The binder covers a surface of helices, strands and loops on a DUF4440 domain-containing protein from Nocardia, where nonpolar side chains lie among charged ones. All structures and outcomes here come from computation, not experiment.

Target sequence: METQGFIDEIIDFHVAVTELFAGTAPDRAGAVDALLDRFDPEFTMITPVGGVLTKAGLRNLFQDGFGKTPDLVIDITEIVPIATTATSGLVRYAEFQRAGTDAILRRSTAYFVRAEGRVLWRHLHETFADS

Starting 65-residue minibinder: MSRYERLYASLTPEEREEFARFSRADGMQQVYIENVRDEAGRDAADEVLEPYLRSFLPLWRRRNR

Co-folded model of the target and the binder:
């Protein structure tokens, strides 16, 4: 189902990014490239503090982030599809990040496009949240 | 002194410690800030740090009233 594909990508991406930041991937450059391949060439995001990142900015983030958070755990909850078509999806979710005993919650809205059978992140907007 | 430095200087010692904990849990944001500093310098990094600290303070203060 189209909606389930967007939900699955949210979950699968956060597993992959956890492995990158935890440093458990055996090939740093390969892991960075694999994460970036999930993103549309024109991807942009608004960070929780209002900064704007492009796909090029994500490459720098993933390259420098490899192994930076060895005890990172990310839990995705509150996944709610807002609007979907066969080729696009707007979905919100909550992201609980934990590193040891320290924790942070984000609520995010993601916009996906489907191109050649692949689900791609097209835009992401995140906020810090109080739980 | 930047707006970030002024805001940070206004924190209590407890608030600074909790901000450090908040920042440590947000490893992705810390890498982002470091990249801004490396690419565009301290002033650009402080422009990101100020809203980051401003996002933290209301969250912590609500929990600790």
């Amino acid at each position: 189902m189209e909606t389930q594909g967007f939900i699955d990508e949210i979950i699968d991406f956060h597993v992959a990014v956890t492995e990158l930041f935890a440093g458990t991937a055996p090939d740093r450059a390969g892991a960075v490239d694999a994460l970036l391949d999930r993103f549309d060439p024109e991807f942009t995001m608004i960070t929780p503090v209002g900064g704007v990142l492009t796909k090029a900015g994500l490459r720098n983030l993933f390259q420098d982030g490899f192994g930076k958070t060895p005890d990172l755990v990310i839990d995705i909850t509150e996944i709610v599809p807002i609007a979907t078509t066969a080729t696009s999806g707007l979905v919100r979710y909550a992201e609980f990040q934990r590193a040891g005993t320290d924790a942070i919650l984000r609520r995010s809205t993601a916009y996906f496009v489907r191109a050649e059978g692949r689900v791609l992140w097209r835009h992401l907007h995140e906020t810090f949240a109080d739980s | 002194m930047s707006r970030y430095e002024r805001l940070y200087a206004s924190l209590t010692p407890e608030e600074r410690e909790e901000f450090a904990r908040f920042s440590r849990a947000d490893g992705m944001q810390q890498v982002y800030i470091e990249n801004v500093r490396d690419e565009a310098g301290r002033d650009a990094a402080d422009e990101v740090l100020e809203p980051y600290l401003r996002s933290f303070l209301p969250l912590w203060r609500r929990r600790n009233r």

Substitutions always refer to the binder.

## Positions 21 and 22

Q: R21 rests against target D102, and F22 against target I104 and F128. What does R21->I + F22->L do?

A: The variant is predicted to bind worse and is dropped. It has no reliable modelled pose, so contacts cannot explain the loss.

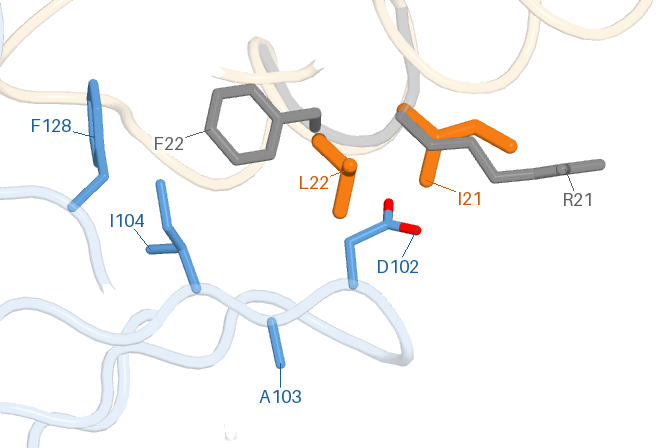
R21->I + F22->L laid onto the earlier pose near target D102, I104 and F128, with old side chains gray, new ones orange and target residues blue. Only one of the repeated predictions is pictured each time, with dashes for its possible hydrogen bonds; the text counts only contacts that most of the models share.

## Position 27

Q: G27, in helix 3, only grazes target F21 and T69. How does G27->P fare?

A: It scores above the start and becomes the best design so far. Proline packs against target F21, T69 and L72, probably adding nonpolar contact while stiffening the start of the helix.

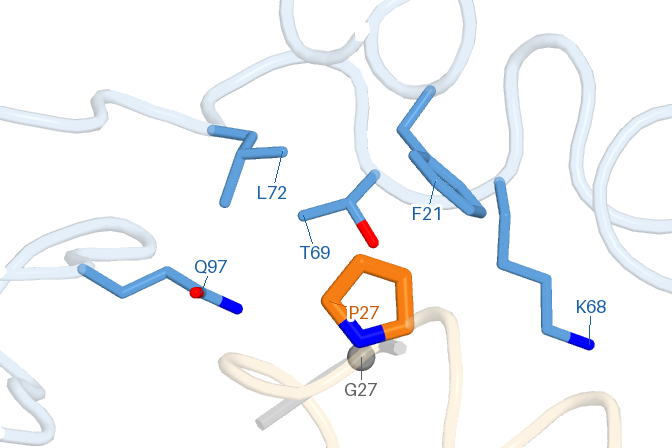
G27->P with target F21, T69 and L72.

## Positions 28 and 51

Q: M28 lies against target L58, L61 and F62, while P51 brushes target V49. What follows from M28->F + P51->A?

A: The pair is predicted to be beneficial and is kept. F28 reaches target V17, F21, I74, Q97 and R106, while A51 still just brushes V49. The ring may fill this largely nonpolar region better, though neither substitution is tested alone.

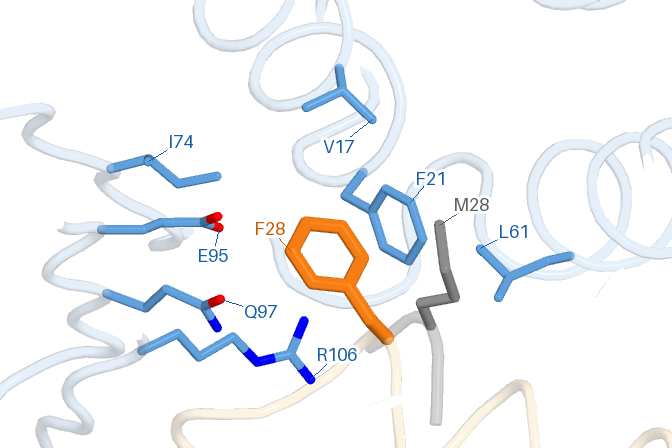
M28->F with target V17, F21, I74, Q97 and R106.

## Positions 28, 34 and 55

Q: F28 occupies that region, E34 pairs with target K68, and S55 touches target F128. What about F28->D + E34->N + S55->H?

A: It scores far below the best design so far and is discarded. D28 forms a salt bridge with target R106 but approaches the like-charged E126. N34 loses the lysine, and H55 touches target V49 and F128. Exchanging nonpolar packing for a charge is a likely cost.

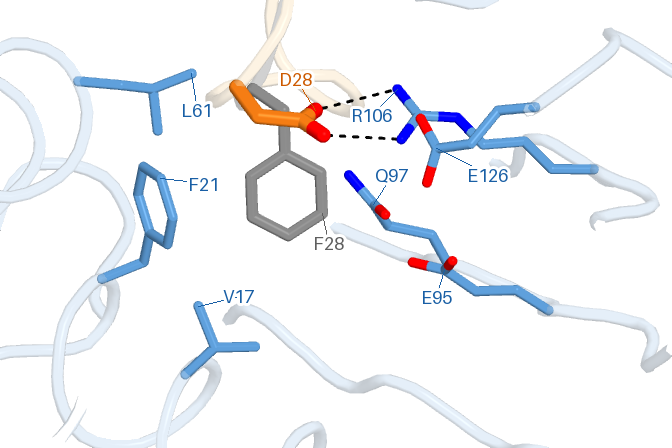
F28->D with target F21, L61, R106 and E126.

## Position 29

Q: Q29 packs against target V49. How does Q29->M compare?

A: It is superior by the score and carries forward. Methionine keeps that contact and probably suits valine better than a polar amide does. Binder F28 also shifts toward target M45 and T47.

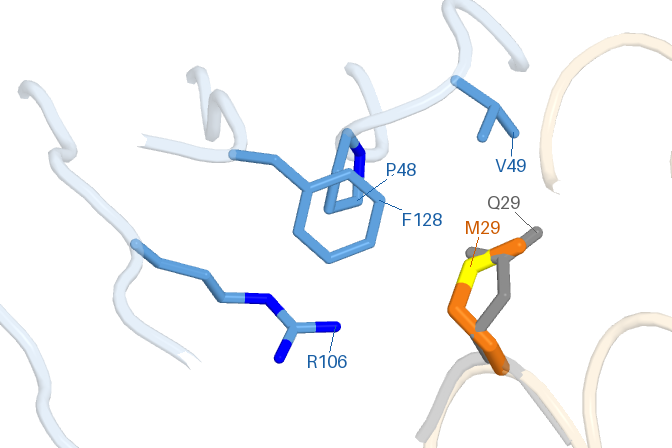
Q29->M with target P48 and V49.

## Positions 21 and 62

Q: R21 hydrogen-bonds to target T101 and pairs with D102, while R62 pairs with target D130. What comes of R21->K + R62->H?

A: The change is predicted to be neutral and is not kept. K21 touches target D102 and H62 hydrogen-bonds to target D130, suggesting that these salt bridges are replaceable.

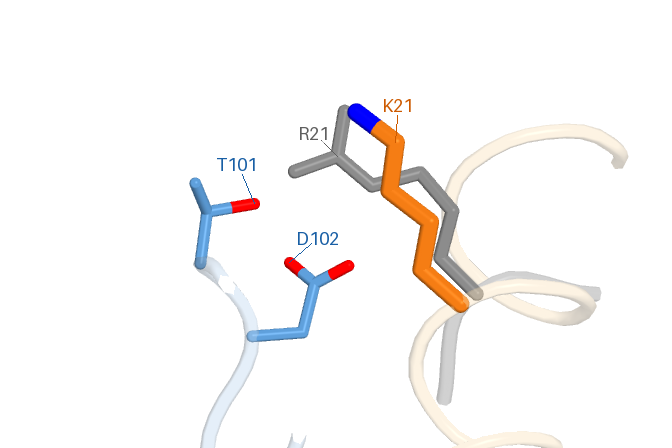
R21->K with target T101 and D102.

## Positions 26, 32 and 59

Q: Loop residue D26 touches target I104 and pairs with R106, Y32 lies on target T47 and L53, and L59 meets target D130. What does D26->W + Y32->F + L59->H do?

A: The variant is predicted to bind far worse and is set aside. Its placement is uncertain. Tryptophan cannot form the salt bridge and phenylalanine lacks tyrosine's hydroxyl, but the cause is unresolved.

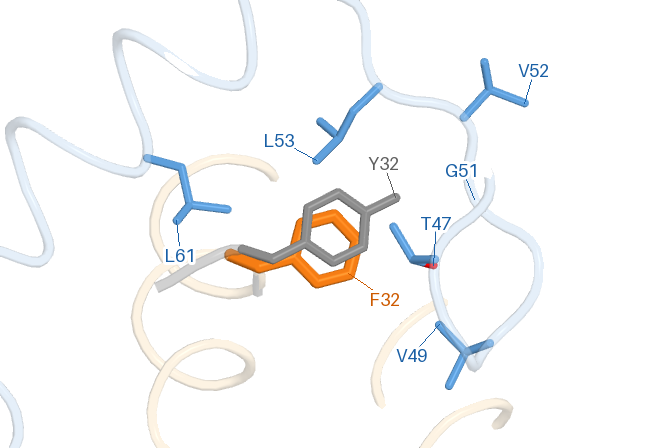
Y32->F laid onto the earlier pose near target T47 and L53.

## Positions 17, 52 and 60

Q: Y52 packs against target V49 and F128, whereas E17 and W60 have no stable contact. How does E17->R + Y52->T + W60->F fare?

A: It scores about level, so the best design so far stands. T52 only skims both partners, and R17 and F60 make no lasting contact. The ring at 52 appears dispensable here.

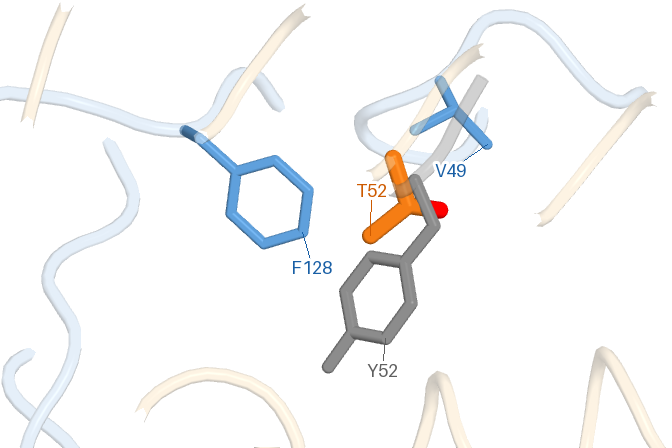
Y52->T with target V49 and F128.

## Positions 30, 58 and 60

Q: Q30 rests on target K68, while P58 and W60 make no regular contact. What follows from Q30->T + P58->R + W60->F?

A: This variant is predicted to bind better, and all three substitutions stay. T30 hardly reaches target K68, and neither R58 nor F60 holds a contact, so the gain is not evident from their contacts. Removing a proline might steady helix 4.

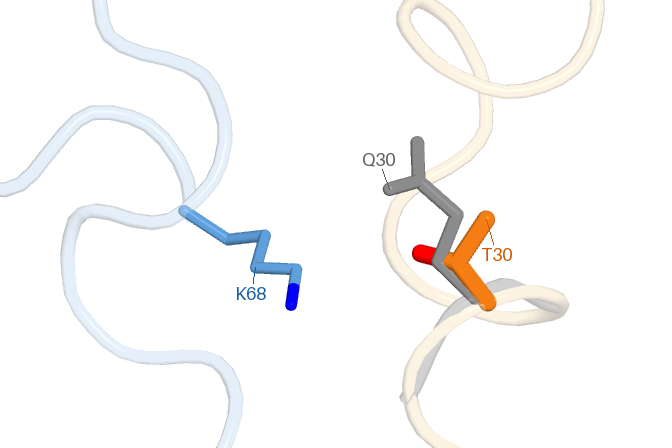
Q30->T with target K68.

## Positions 22, 26 and 39

Q: F22 lies on target I104 and F128, D26 pairs with target R106, and E39 grazes target N60. What about F22->L + D26->E + E39->L?

A: The combination is predicted to be strongly deleterious and is dropped. E26 keeps the salt bridge, but L22 loses target F128 and scarcely reaches I104, and L39 has no stable partner. Binder A25 also loses its backbone hydrogen bond to target Q97. The smaller residue at 22 or longer acid at 26 may unseat this region.

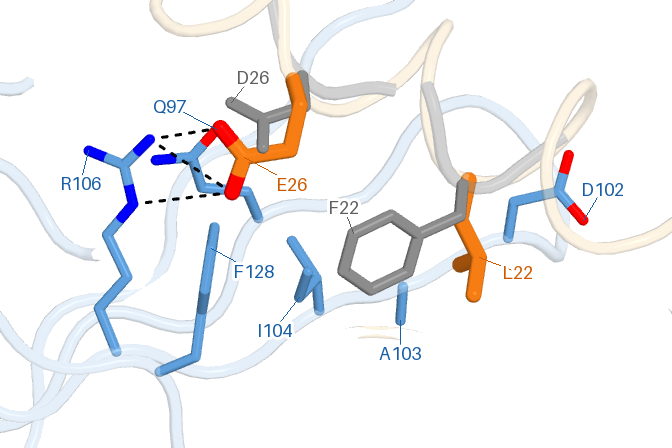
F22->L + D26->E with target I104, R106 and F128.

## Positions 24, 29 and 32

Q: R24 hydrogen-bonds to target T69 and A99 and pairs with D71. M29 touches target P48 and V49, and Y32 touches T47 and L53. What does R24->P + M29->Y + Y32->H do?

A: It is far inferior by the score and goes no further. No dependable pose emerges. Proline could disturb helix 2 and cannot donate hydrogen bonds, but any of the three may contribute.

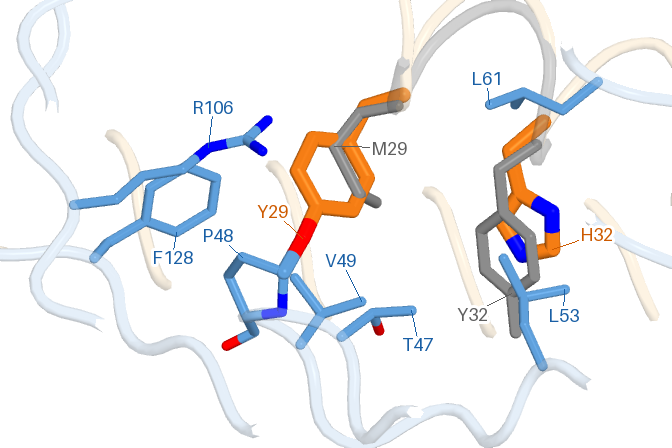
M29->Y + Y32->H laid onto the earlier pose near target T47, P48, V49 and L53.

## Positions 27 and 34

Q: P27 sits against target F21, K68, T69 and L72, and E34 pairs with K68. How does P27->H + E34->R compare?

A: It scores below the best design so far, which is retained. H27 keeps most of the packing and hydrogen-bonds to target Q97, but binder A25 loses its own bond there. R34 replaces a salt bridge with a like charge, plausibly adding to the cost of losing proline's rigidity.

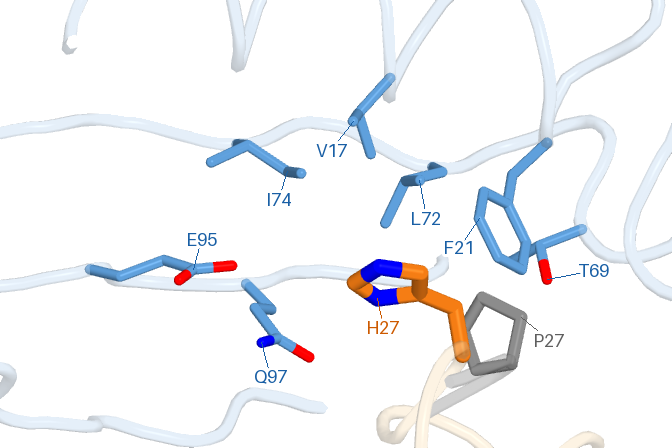
P27->H with target F21, T69, L72 and Q97.

## Positions 28 and 35

Q: F28 now contacts target F21, M45, L53 and L61, while N35 skims target N60, L61 and D64. What comes of F28->L + N35->F?

A: Predicted binding is much worse, and neither is kept. L28 retains only target F21 and L61, while F35 packs against target N60 and L61. Leucine may be too small to span this nonpolar patch.

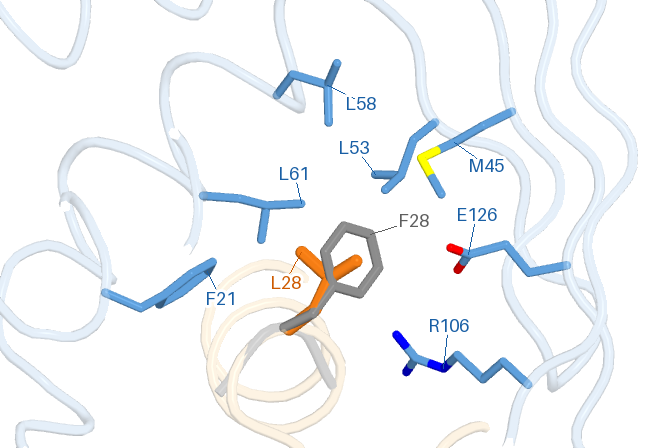
F28->L with target F21, M45, L53 and L61.

## Positions 22 and 32

Q: F22 covers target I104 and F128, and Y32 covers target T47 and L53. How does F22->H + Y32->A fare?

A: The variant is inferior by the score and is discarded. H22 keeps only target I104, and A32 merely grazes target L61. Lost aromatic packing at both sites is the likely reason.

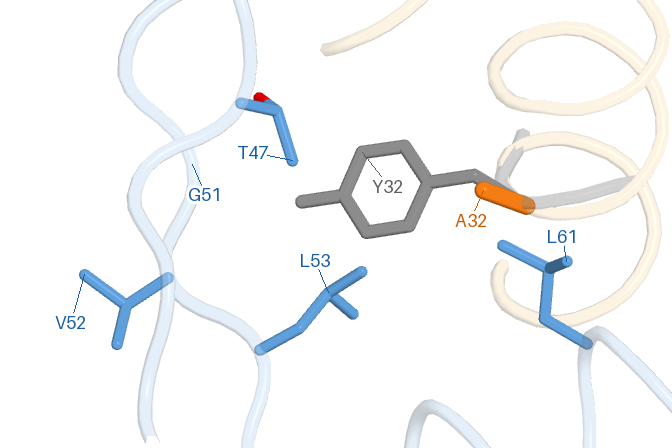
Y32->A with target T47, L53 and L61.

## Positions 24, 51 and 59

Q: R24 engages target T69, D71 and A99, A51 touches target V49, and L59 meets target A129 and D130. What follows from R24->Y + A51->V + L59->I?

A: The trio scores above the best design so far and replaces it. Y24 packs against the same three target residues, keeps the backbone hydrogen bond to T69 and hydrogen-bonds to D71. V51 stays on target V49, and I59 moves onto target F128. Better packing probably offsets the lost salt bridge, though the credit cannot be divided.

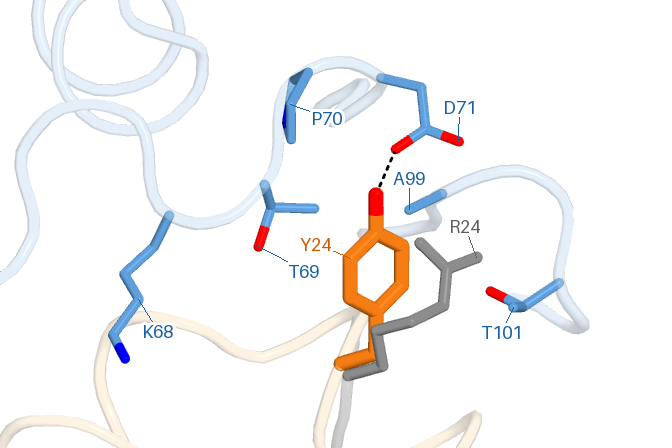
R24->Y with target T69, D71 and A99.

## Positions 21, 28 and 59

Q: R21 touches target T101, F28 spans target F21, M45, L53, L58 and L61, and I59 rests on target F128. What does R21->K + F28->P + I59->L do?

A: The set is predicted to be deleterious and is dropped. P28 keeps only target F21, K21 moves to target D102, and L59 touches target F128 and D130. Since K21 and L59 were tolerated earlier, losing the ring is the likeliest cause.

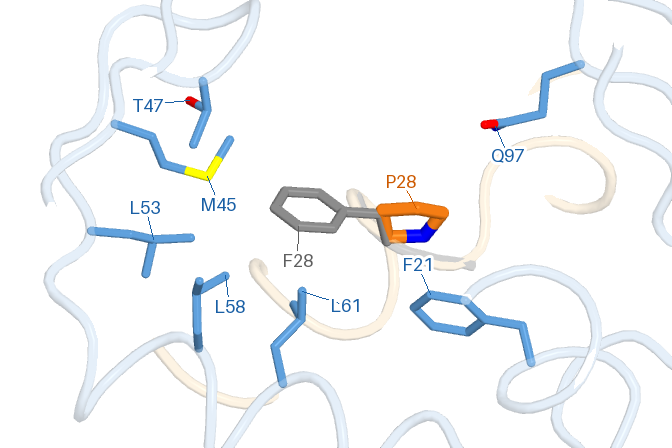
F28->P with target F21, M45, L53, L58 and L61.

## What this target wants

The best design overall carries G27->P + M28->F + Q29->M + Q30->T + P58->R + W60->F + R24->Y + P51->V + L59->I. It is predicted to bind far better than the start, with a confidently modelled interface.

Final sequence: MSRYERLYASLTPEEREEFARFSYADPFMTVYIENVRDEAGRDAADEVLEVYLRSFLRIFRRRNR

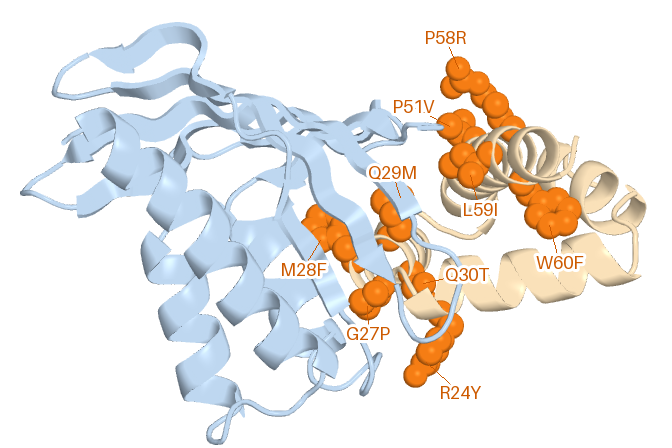
The final complex, with the target pale blue, the binder pale orange and side chains that differ from the start as orange spheres.

The predictions favor a nonpolar core in helix 3: proline at binder position 27 against target F21, T69 and L72, phenylalanine at 28 across target F21, M45, L53, L58 and L61, and methionine at 29 beside target P48 and V49. Around it they favor aromatics, with binder F22 on target I104 and F128, Y32 on target T47 and L53, and Y24 by target D71. Binder D26 supplies a short acid for target R106, while V51 and I59 offer branched side chains to target V49 and F128. Binder positions 52 and 62 appear more tolerant.

The predictions argue against smaller or charged residues at 28, replacing F22, D26 or Y32, proline at 24, and a positive charge at 34 near target K68. These cautions all rest on combined substitutions, so individual contributions remain uncertain.